# Designing a minibinder against gamma-glutamylaminecyclotransferase

This site on gamma-glutamylaminecyclotransferase from Neopterygii poses a problem of mixed chemistry. Aromatic and methionine side chains lie among acidic, basic and polar ones, so a binder has to cover greasy surface without stranding charges or hydrogen-bonding groups.

Target sequence: MRRLFPTTLGIFSFLLPATQMTHIFVYGTLKKGQPNHYRMLDSTKGNAKFLGCARTVEKYPLVIADKHNIPFLLNVPGEGQRVQGEIYSVDDPMLKFLDWFESCPQMYQRTQVLLEVEEWVGEGEGTPQVGGTTDAFVYSTTTYKPEWLQYPTFESYDAYGDHGLQYVTREDRGSD

Starting 64-residue minibinder: QPTEEEIEEFKKEMKEFYDAFKEKEAEAEASNEDGGGKLSEEELEEFWEQWEKYRDMYFDLIGH

Here is the predicted structure of the unmutated complex.
Amino acid sequence: MRRLFPTTLGIFSFLLPATQMTHIFVYGTLKKGQPNHYRMLDSTKGNAKFLGCARTVEKYPLVIADKHNIPFLLNVPGEGQRVQGEIYSVDDPMLKFLDWFESCPQMYQRTQVLLEVEEWVGEGEGTPQVGGTTDAFVYSTTTYKPEWLQYPTFESYDAYGDHGLQYVTREDRGSD
Amino acid sequence: QPTEEEIEEFKKEMKEFYDAFKEKEAEAEASNEDGGGKLSEEELEEFWEQWEKYRDMYFDLIGH
């Protein structure tokens, strides 16, 4: 029915809105149940859709650093542990917001990561199988002090976990 | 609360500081004949001291 448009090329293909969706792997405060997750749900910034859970195929150091106890994924593949997190499909407005929020590229860089899928609820062509792999972008960093490489590493981040390094939200920080 | 304009002006200052450091880092690496140059420990410490201040202020501004 819809395939009966007069021409499938030219006039209407170039007029279709770009359907650019980017897969983003989040491992820190943006995850479900974590302090900044509400930003993923804020439709005034753009749209994000949860696709599933995964862990990195390569090891990376996930450390908690800075005086605000911020999770950082250090872009040093082969060190640390395989990192668990969540995959989201985001539109261009949400991607721009996330780049802004993560101060990309100065504090974090948006780099590609290979993931092993542990749970998938997304639909459509190209759906990866549980236990298979898929690519996504992640906010990792090369902007870190060398001493961070000596910090404890984690497989999974939990801002409320019993590690003694509580994440401090802006509202809890006060003016100083 | 800071305005959007104030936040963007701060981000620009932060970006310029970062970019200047990356240029110094690249110049040091290019100048060494035997294995790439590096900034001195003192230069790195000065960068990190100021960078941590920028990061702290930025995270406060945007509620990261």
């Amino acid at each position: 029915m819809r395939r009966l448009f007069p021409t499938t090329l030219g006039i209407f293909s170039f007029l279709l809105p770009a359907t650019q969706m980017t897969h983003i792997f989040v491992y820190g405060t943006l995850k479900k149940g974590q302090p900044n997750h509400y930003r993923m749900l804020d439709s005034t910034k753009g749209n994000a859709k949860f696709l599933g859970c995964a862990r990195t195929v390569e090891k990376y150091p996930l450390v908690i650093a800075d005086k605000h106890n911020i999770p950082f994924l250090l872009n040093v593949p082969g060190e640390g542990q395989r990192v668990q997190g969540e995959i989201y499909s985001v539109d261009d407005p949400m991607l721009k917001f996330l780049d802004w929020f993560e101060s990309c590229p100065q504090m974090y860089q948006r780099t590609q990561v290979l993931l092993e899928v542990e749970e998938w609820v997304g639909e459509g062509e190209g759906t990866p199988q549980v236990g298979g792999t898929t690519d996504a972008f992640v906010y990792s960093t090369t902007t870190y002090k060398p001493e961070w490489l000596q910090y404890p590493t984690f497989e999974s981040y939990d801002a409320y976990g019993d590690h003694g390094l509580q994440y401090v939200t802006r509202e809890d920080r006060g003016s100083d | 609360q800071p305005t959007e304009e104030e936040i963007e002006e701060f981000k620009k200052e932060m970006k310029e500081f970062y970019d200047a450091f990356k240029e110094k880092e690249a110049e040091a690496e290019a100048s060494n004949e035997d294995g790439g140059g590096k900034l001195s420990e003192e230069e790195l410490e000065e960068f990190w001291e100021q960078w941590e201040k920028y990061r702290d202020m930025y995270f406060d501004l945007i509620g990261h």

All structures and outcomes here came from computer prediction, and none was confirmed by experiment. The binder met the target with two helices and its terminal loops. Each candidate was compared with the parent sequence, meaning the best design up to that point. Changes always refer to the binder, and because they came in groups, explanations for individual residues are inferences.

## 1. R55P + F59A

In binder helix 2, Arg55 formed a salt bridge with target Asp66 and lay against Phe72, Met107 and Trp148. Binder Phe59 covered target Ile70 and Met107, with a backbone hydrogen bond to Arg173. The variant's predicted affinity decreased, and it was dropped.

No reliable pose emerged. Proline probably disturbed the helix, while alanine offered little to cover the hydrophobic patch.

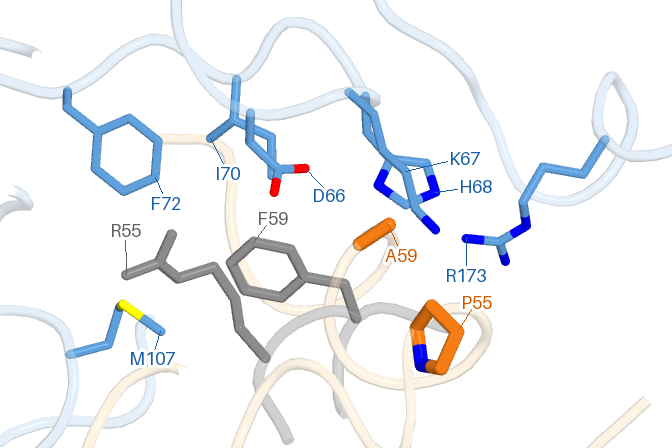
R55P and F59A near target Asp66, Ile70, Phe72 and Met107, with old side chains gray, new ones orange and target residues blue. Each close-up shows one of several predicted models, with close polar atoms joined by dashes; a bond that most other predictions lack is treated as absent in the text.

## 2. Y58F + I62L

In helix 2, binder Tyr58 hydrogen-bonded to the backbone of target Trp100 and touched Ser103 and Met107. Binder Ile62 rested on target Trp100 and Phe101, its backbone bonding to Arg39. The predicted binding outlook was positive, and this became the parent sequence.

Phe58 fitted against target Glu102, Ser103 and Met107, while Leu62 kept only Trp100. Binder Lys11 gained a hydrogen bond to target Ser103. Removing the hydroxyl may have let the ring and its neighbors settle more comfortably.

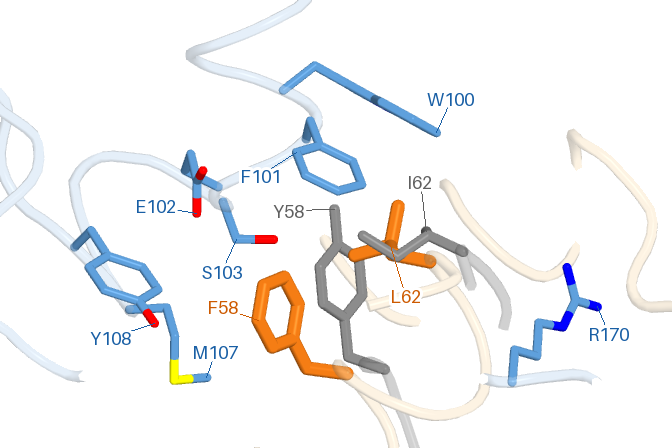
Y58F and I62L beside target Trp100, Phe101, Ser103 and Met107.

## 3. E8K + K11E

Binder Glu8 and Lys11, in helix 1, both hydrogen-bonded to target Trp100, and Lys11 also lay along that residue and bonded to Ser103. Applied to the parent sequence, the swap was predicted to disfavor binding strongly.

The binder could not be placed with confidence. Net charge was unchanged, so placement probably mattered: glutamate accepts hydrogen bonds and lysine donates them, and the swap reversed both roles.

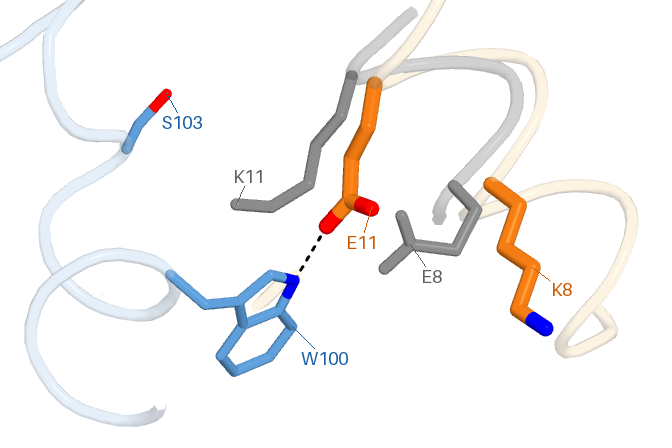
E8K and K11E next to target Trp100 and Ser103.

## 4. M14K + E52R

Binder Met14 in helix 1 touched target Met107, and binder Glu52 in helix 2 paired with target Lys145. The changes hurt predicted binding badly.

The complex had no dependable geometry. Plausibly, Lys14 brought charge into a greasy contact while Arg52 turned an attraction into a repulsion.

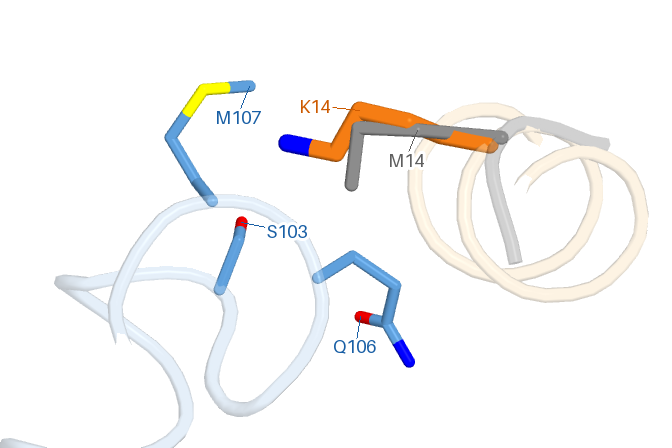
M14K, overlaid on the parent's pose, near target Ser103, Gln106 and Met107.

## 5. M14L + R55K

Binder Met14 met target Met107, while binder Arg55 bridged to target Asp66 and leaned on Met107 and Trp148. Carrying these changes, the binder formed a stronger modelled interaction and became the parent sequence.

Leu14 reached both target Gln106 and Met107. Lys55 kept the salt bridge and Trp148, and binder Phe58 added target Tyr108. Leucine, hydrophobic and well suited to a helix, may have firmed up the packing around Met107.

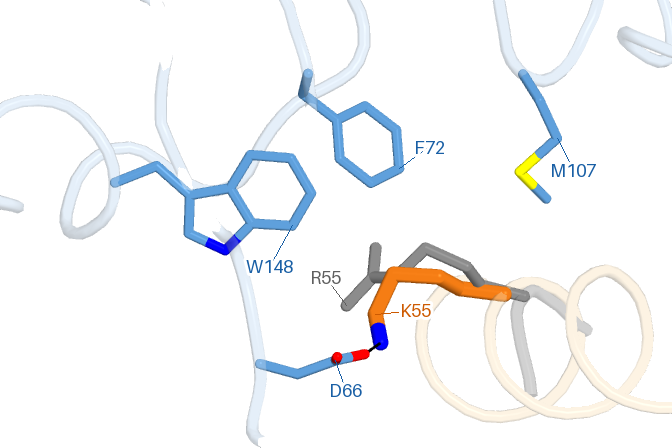
R55K among target Asp66, Phe72, Met107 and Trp148.

## 6. F10V + F47Y

Binder Phe10 in helix 1 only grazed target Ser103, as binder Phe47 in helix 2 did Thr143. Predicted affinity fell sharply for this variant.

Val10 made no lasting contact and Tyr47 remained marginal. Binder Lys11 lost target Ser103, and binder Phe58 lost Glu102 and Tyr108. The phenylalanines may have supported the binder's own fold, which would explain effects beyond their positions.

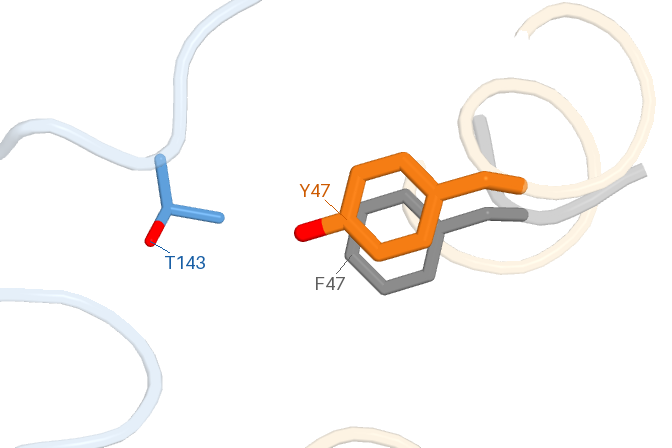
F47Y beside target Thr143.

## 7. P2R + Y18F

Binder Pro2, in the N-terminal loop, touched target Arg170, and binder Tyr18 in helix 1 rested on target Gln106. The computed binding outlook was negative.

Both contacts survived, and Phe18 added target Thr143, so packing did not explain the decline. Charge might have: Arg2 sat against another arginine, and binder Glu52 moved close to the acidic target Asp66.

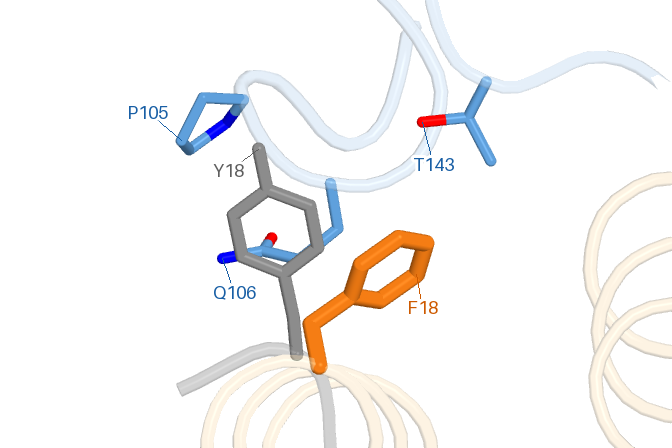
Y18F near target Pro105, Gln106 and Thr143.

## 8. L14V + Y18T

Binder Leu14 covered target Gln106 and Met107, with binder Tyr18 also on Gln106. In the model, these changes heavily disfavored binding.

The pose shifted, Val14 lost Met107, and Thr18 scarcely reached Gln106. Both replacements are shorter and beta-branched, so they probably left gaps and weakened helix 1.

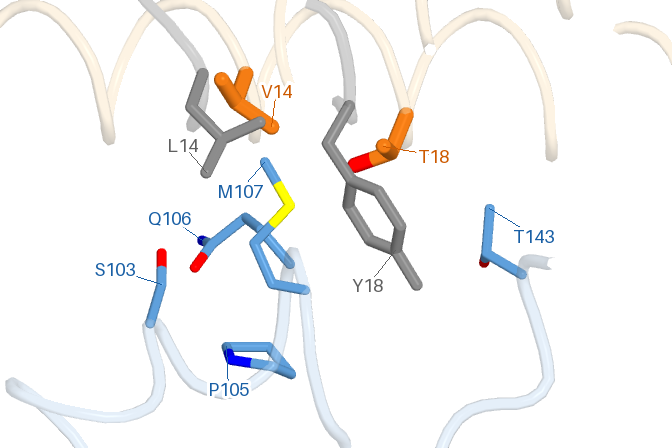
L14V and Y18T facing target Gln106 and Met107.

## 9. K55F + L62D

Binder Lys55 paired with target Asp66 and touched Trp148. Binder Leu62 sat on target Trp100, its backbone bonded to Arg39. The changes were predicted to hurt binding severely.

No convincing pose was found. Phenylalanine could not replace the salt bridge, and aspartate was likely a poor partner for a tryptophan ring.

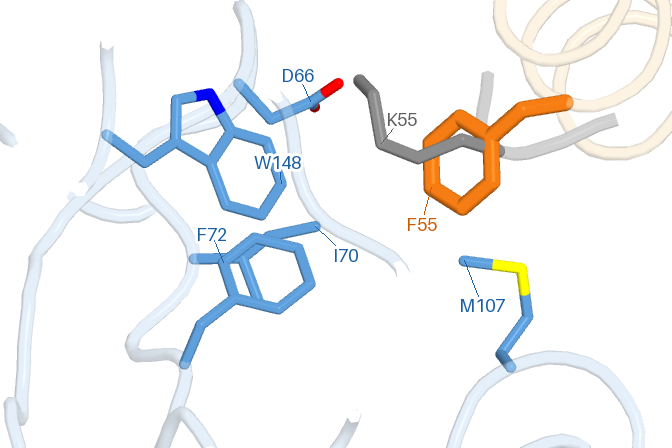
K55F among target Asp66, Ile70, Phe72, Met107 and Trp148.

## 10. F58L + L62E + H64W

Binder Phe58 contacted target Glu102, Ser103, Met107 and Tyr108, and binder Leu62 covered Trp100. The binder's C-terminal His64 touched target Phe101 and bonded to its backbone. With all three changes, the modelled interaction was weaker than the parent's.

Leu58 retained only Met107, and Glu62 came off Trp100. Trp64 spread across target Ile70, Phe101, Met107 and Tyr108, but that extra packing apparently did not make up for the losses.

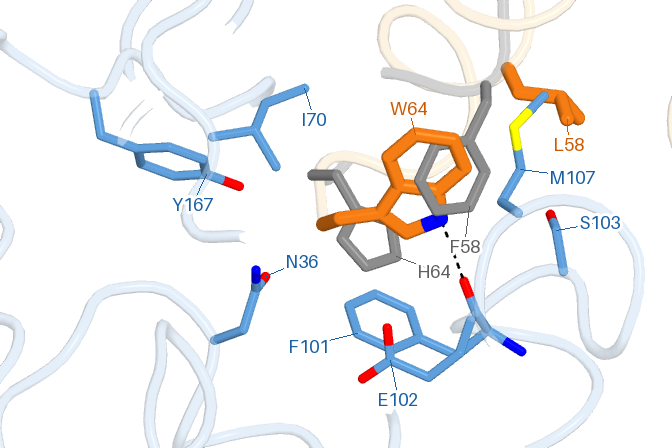
F58L and H64W near target Ile70, Phe101, Ser103 and Met107.

## 11. Q1E + F59P

The binder's N-terminal Gln1 brushed target Arg170. Binder Phe59 lay against target Asp66, Ile70, Phe72 and Arg173, with a backbone bond to the last. The variant showed a large drop in predicted affinity.

Its placement was uncertain. Glutamate near arginine seems harmless, so suspicion fell on proline, which removed the ring and a backbone amide hydrogen from helix 2.

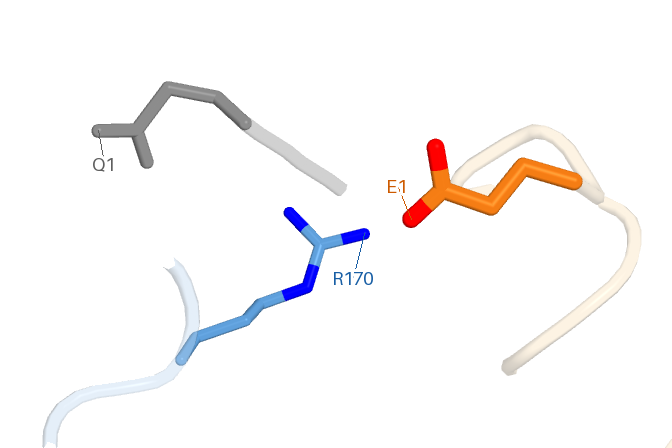
Q1E, overlaid on the parent's pose, beside target Arg170.

## 12. Q1N + Y18F + L61E

Binder Gln1 and Leu61, the latter late in helix 2, made only glancing contact with target Arg170, while binder Tyr18 touched Gln106. The predicted outlook for binding was strongly negative.

No trustworthy pose resulted, and the old contacts offered little explanation. Y18F had still allowed a pose in candidate 7, so a charge replacing a partly buried Leu61 was one possible cause.

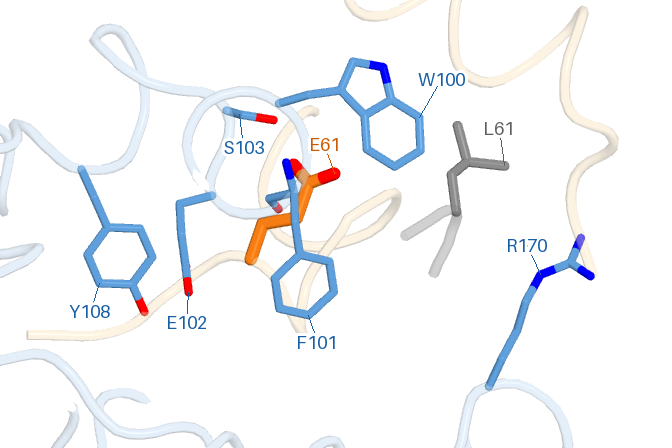
L61E, overlaid on the parent's pose, near target Trp100, Phe101 and Arg170.

## 13. F58N + D60N

Binder Phe58 sat among target Glu102, Ser103, Met107 and Tyr108. Binder Asp60, in helix 2, had a salt bridge to target Arg173 and a backbone bond to Arg170. Applied to the parent sequence, the pair greatly disfavored predicted binding.

Asn58 hydrogen-bonded to Ser103 and kept Met107, while Asn60 hardly engaged the target. The new polar bond probably could not repay the loss of both a ring and an ion pair.

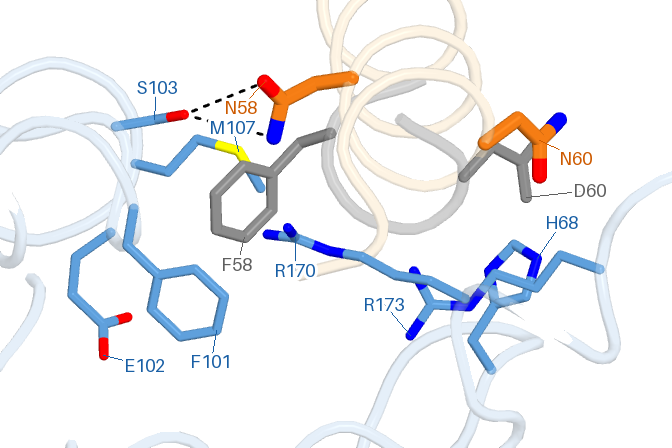
F58N and D60N near target Ser103, Met107, Arg170 and Arg173.

## 14. K55R + F59I + D60Y

Binder Lys55 and Asp60 formed salt bridges with target Asp66 and Arg173, respectively, and binder Phe59 covered the patch around target Ile70 and Phe72. These changes helped predicted binding, giving a new parent sequence.

Both salt bridges disappeared. Arg55 lay on target Met107 and Trp148, Ile59 on His68 and Ile70, and Tyr60 against Arg170, keeping the backbone bond. Binder Asp56 paired with target Lys67. An aromatic ring can pack well against arginine, which may have helped offset the lost ion pairs.

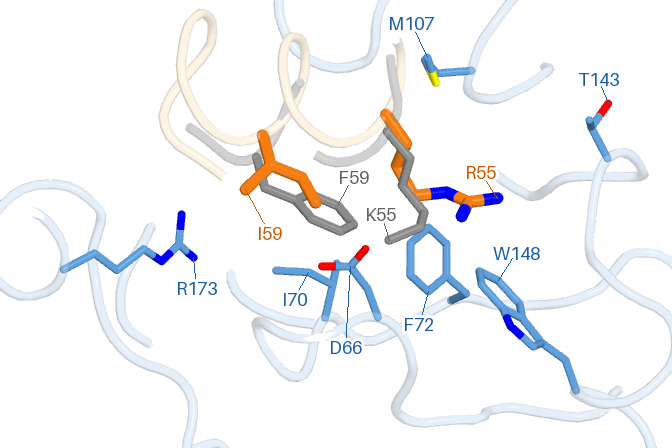
K55R and F59I near target Asp66, Ile70, Met107 and Trp148.

## 15. E52N + F58M

Binder Glu52 now sat near the like-charged target Asp66, while binder Phe58 held its place beside Glu102, Ser103, Met107 and Tyr108. Carrying these changes, the binder was expected to interact more weakly.

Asn52 had no consistent partner, and Met58 kept only Ser103 and Met107. Any relief from repulsion was seemingly outweighed by giving up the broad, rigid ring.

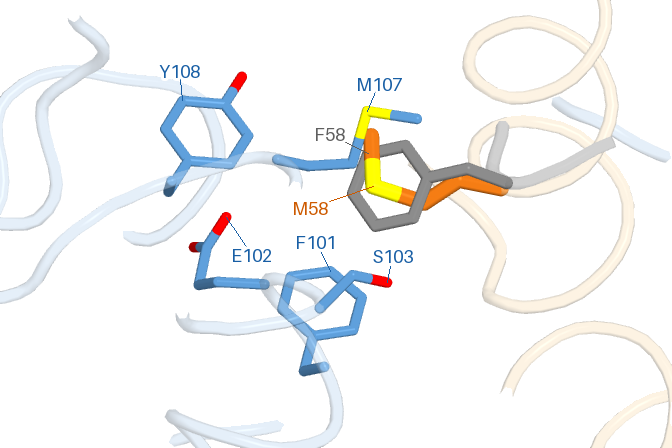
F58M among target Glu102, Ser103, Met107 and Tyr108.

## 16. L14Q + W51Y

Binder Leu14 and helix 2's Trp51 both pressed on target Gln106 and Met107, with Trp51 also reaching Thr143. The variant's computed affinity was far lower.

Gln14 kept its contacts and bonded to target Ser103, but Tyr51 lost Gln106. A polar amide and a smaller ring probably enclosed Met107 less well.

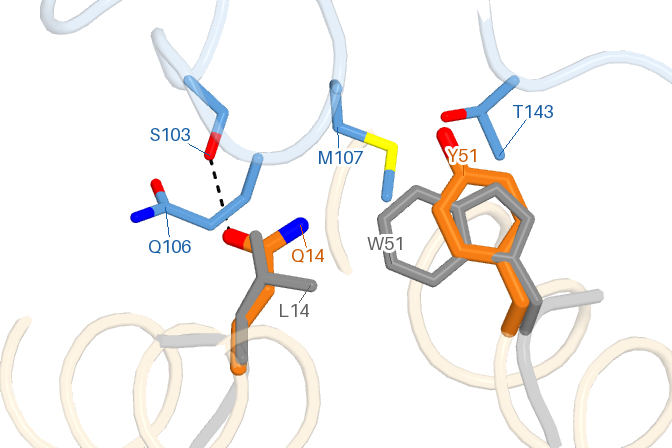
L14Q and W51Y around target Ser103, Gln106, Met107 and Thr143.

## 17. F47Y + E52I + Y60K

Binder Phe47 touched target Thr143, binder Glu52 neighbored Asp66, and binder Tyr60 lay against Arg170. The modelled binding outlook was very unfavorable.

Tyr47 left Thr143, Ile52 just reached target Lys145, and Lys60 only skimmed Arg170 and Arg173. Those arginines likely repelled the lysine, though F47Y had also appeared in an earlier large decline.

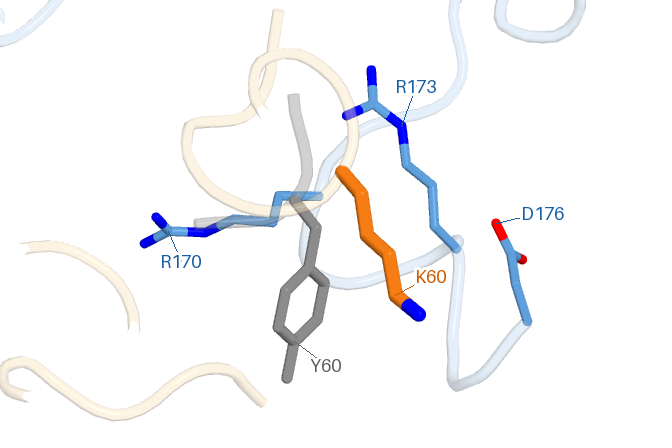
Y60K near target Arg170, Arg173 and Asp176.

## 18. W51Q + H64I

Binder Trp51 spanned target Gln106, Met107 and Thr143, and binder His64 packed and hydrogen-bonded with target Phe101. Applied to the parent sequence, the changes were predicted to disfavor binding markedly.

Gln51 traded its packing for a hydrogen bond to the Thr143 backbone. Ile64 still touched Phe101 but lost the bond to it. Removing the large indole was a likely cost, compounded by the missing histidine.

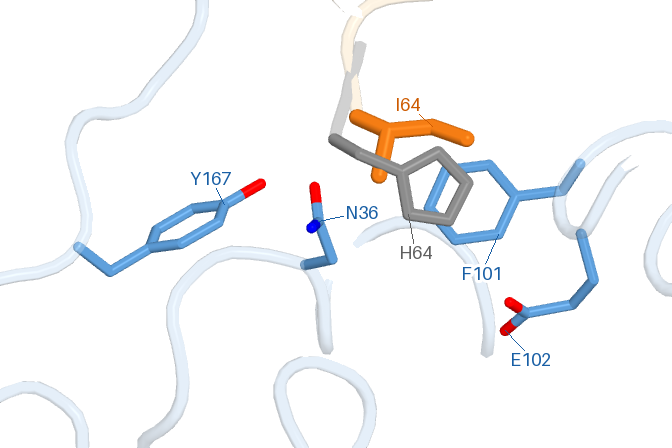
H64I beside target Asn36, Phe101, Glu102 and Tyr167.

## The final design and what this target wants

Candidate 14 was the best overall, with a confidently modelled interface and far better predicted binding than the start. It carried M14L + Y58F + F59I + D60Y + I62L, and position 55 had returned to arginine.

Final sequence: QPTEEEIEEFKKELKEFYDAFKEKEAEAEASNEDGGGKLSEEELEEFWEQWEKYRDMFIYLLGH

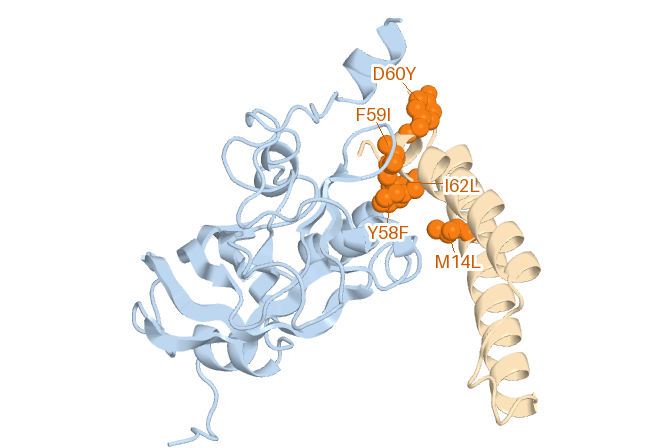
The final complex, with the target pale blue, the binder pale orange and side chains differing from the start as orange spheres.

The predictions favored hydrophobic cover around target Met107, supplied by binder Leu14, Trp51 and Phe58. Candidates with shorter or more polar residues at 14, or smaller ones at 51 and 58, all declined. Near target Trp100, the favored arrangement was binder Glu8 and Lys11 for hydrogen bonding and Leu62 for packing, with His64 bonding to target Phe101.

Along binder helix 2, the models favored a long basic side chain at 55, a sizeable hydrophobe at 59 for target Ile70, and tyrosine at 60 against target Arg170. The best design also kept binder Phe10, Tyr18, Phe47, Trp48 and Leu61.

The predictions argued against proline within helix 2, acids at binder positions 61 and 62, added positive charge facing the target's basic residues, and trading broad packing for a lone hydrogen bond. No change was tested alone, so these preferences were best supported in the combinations tried.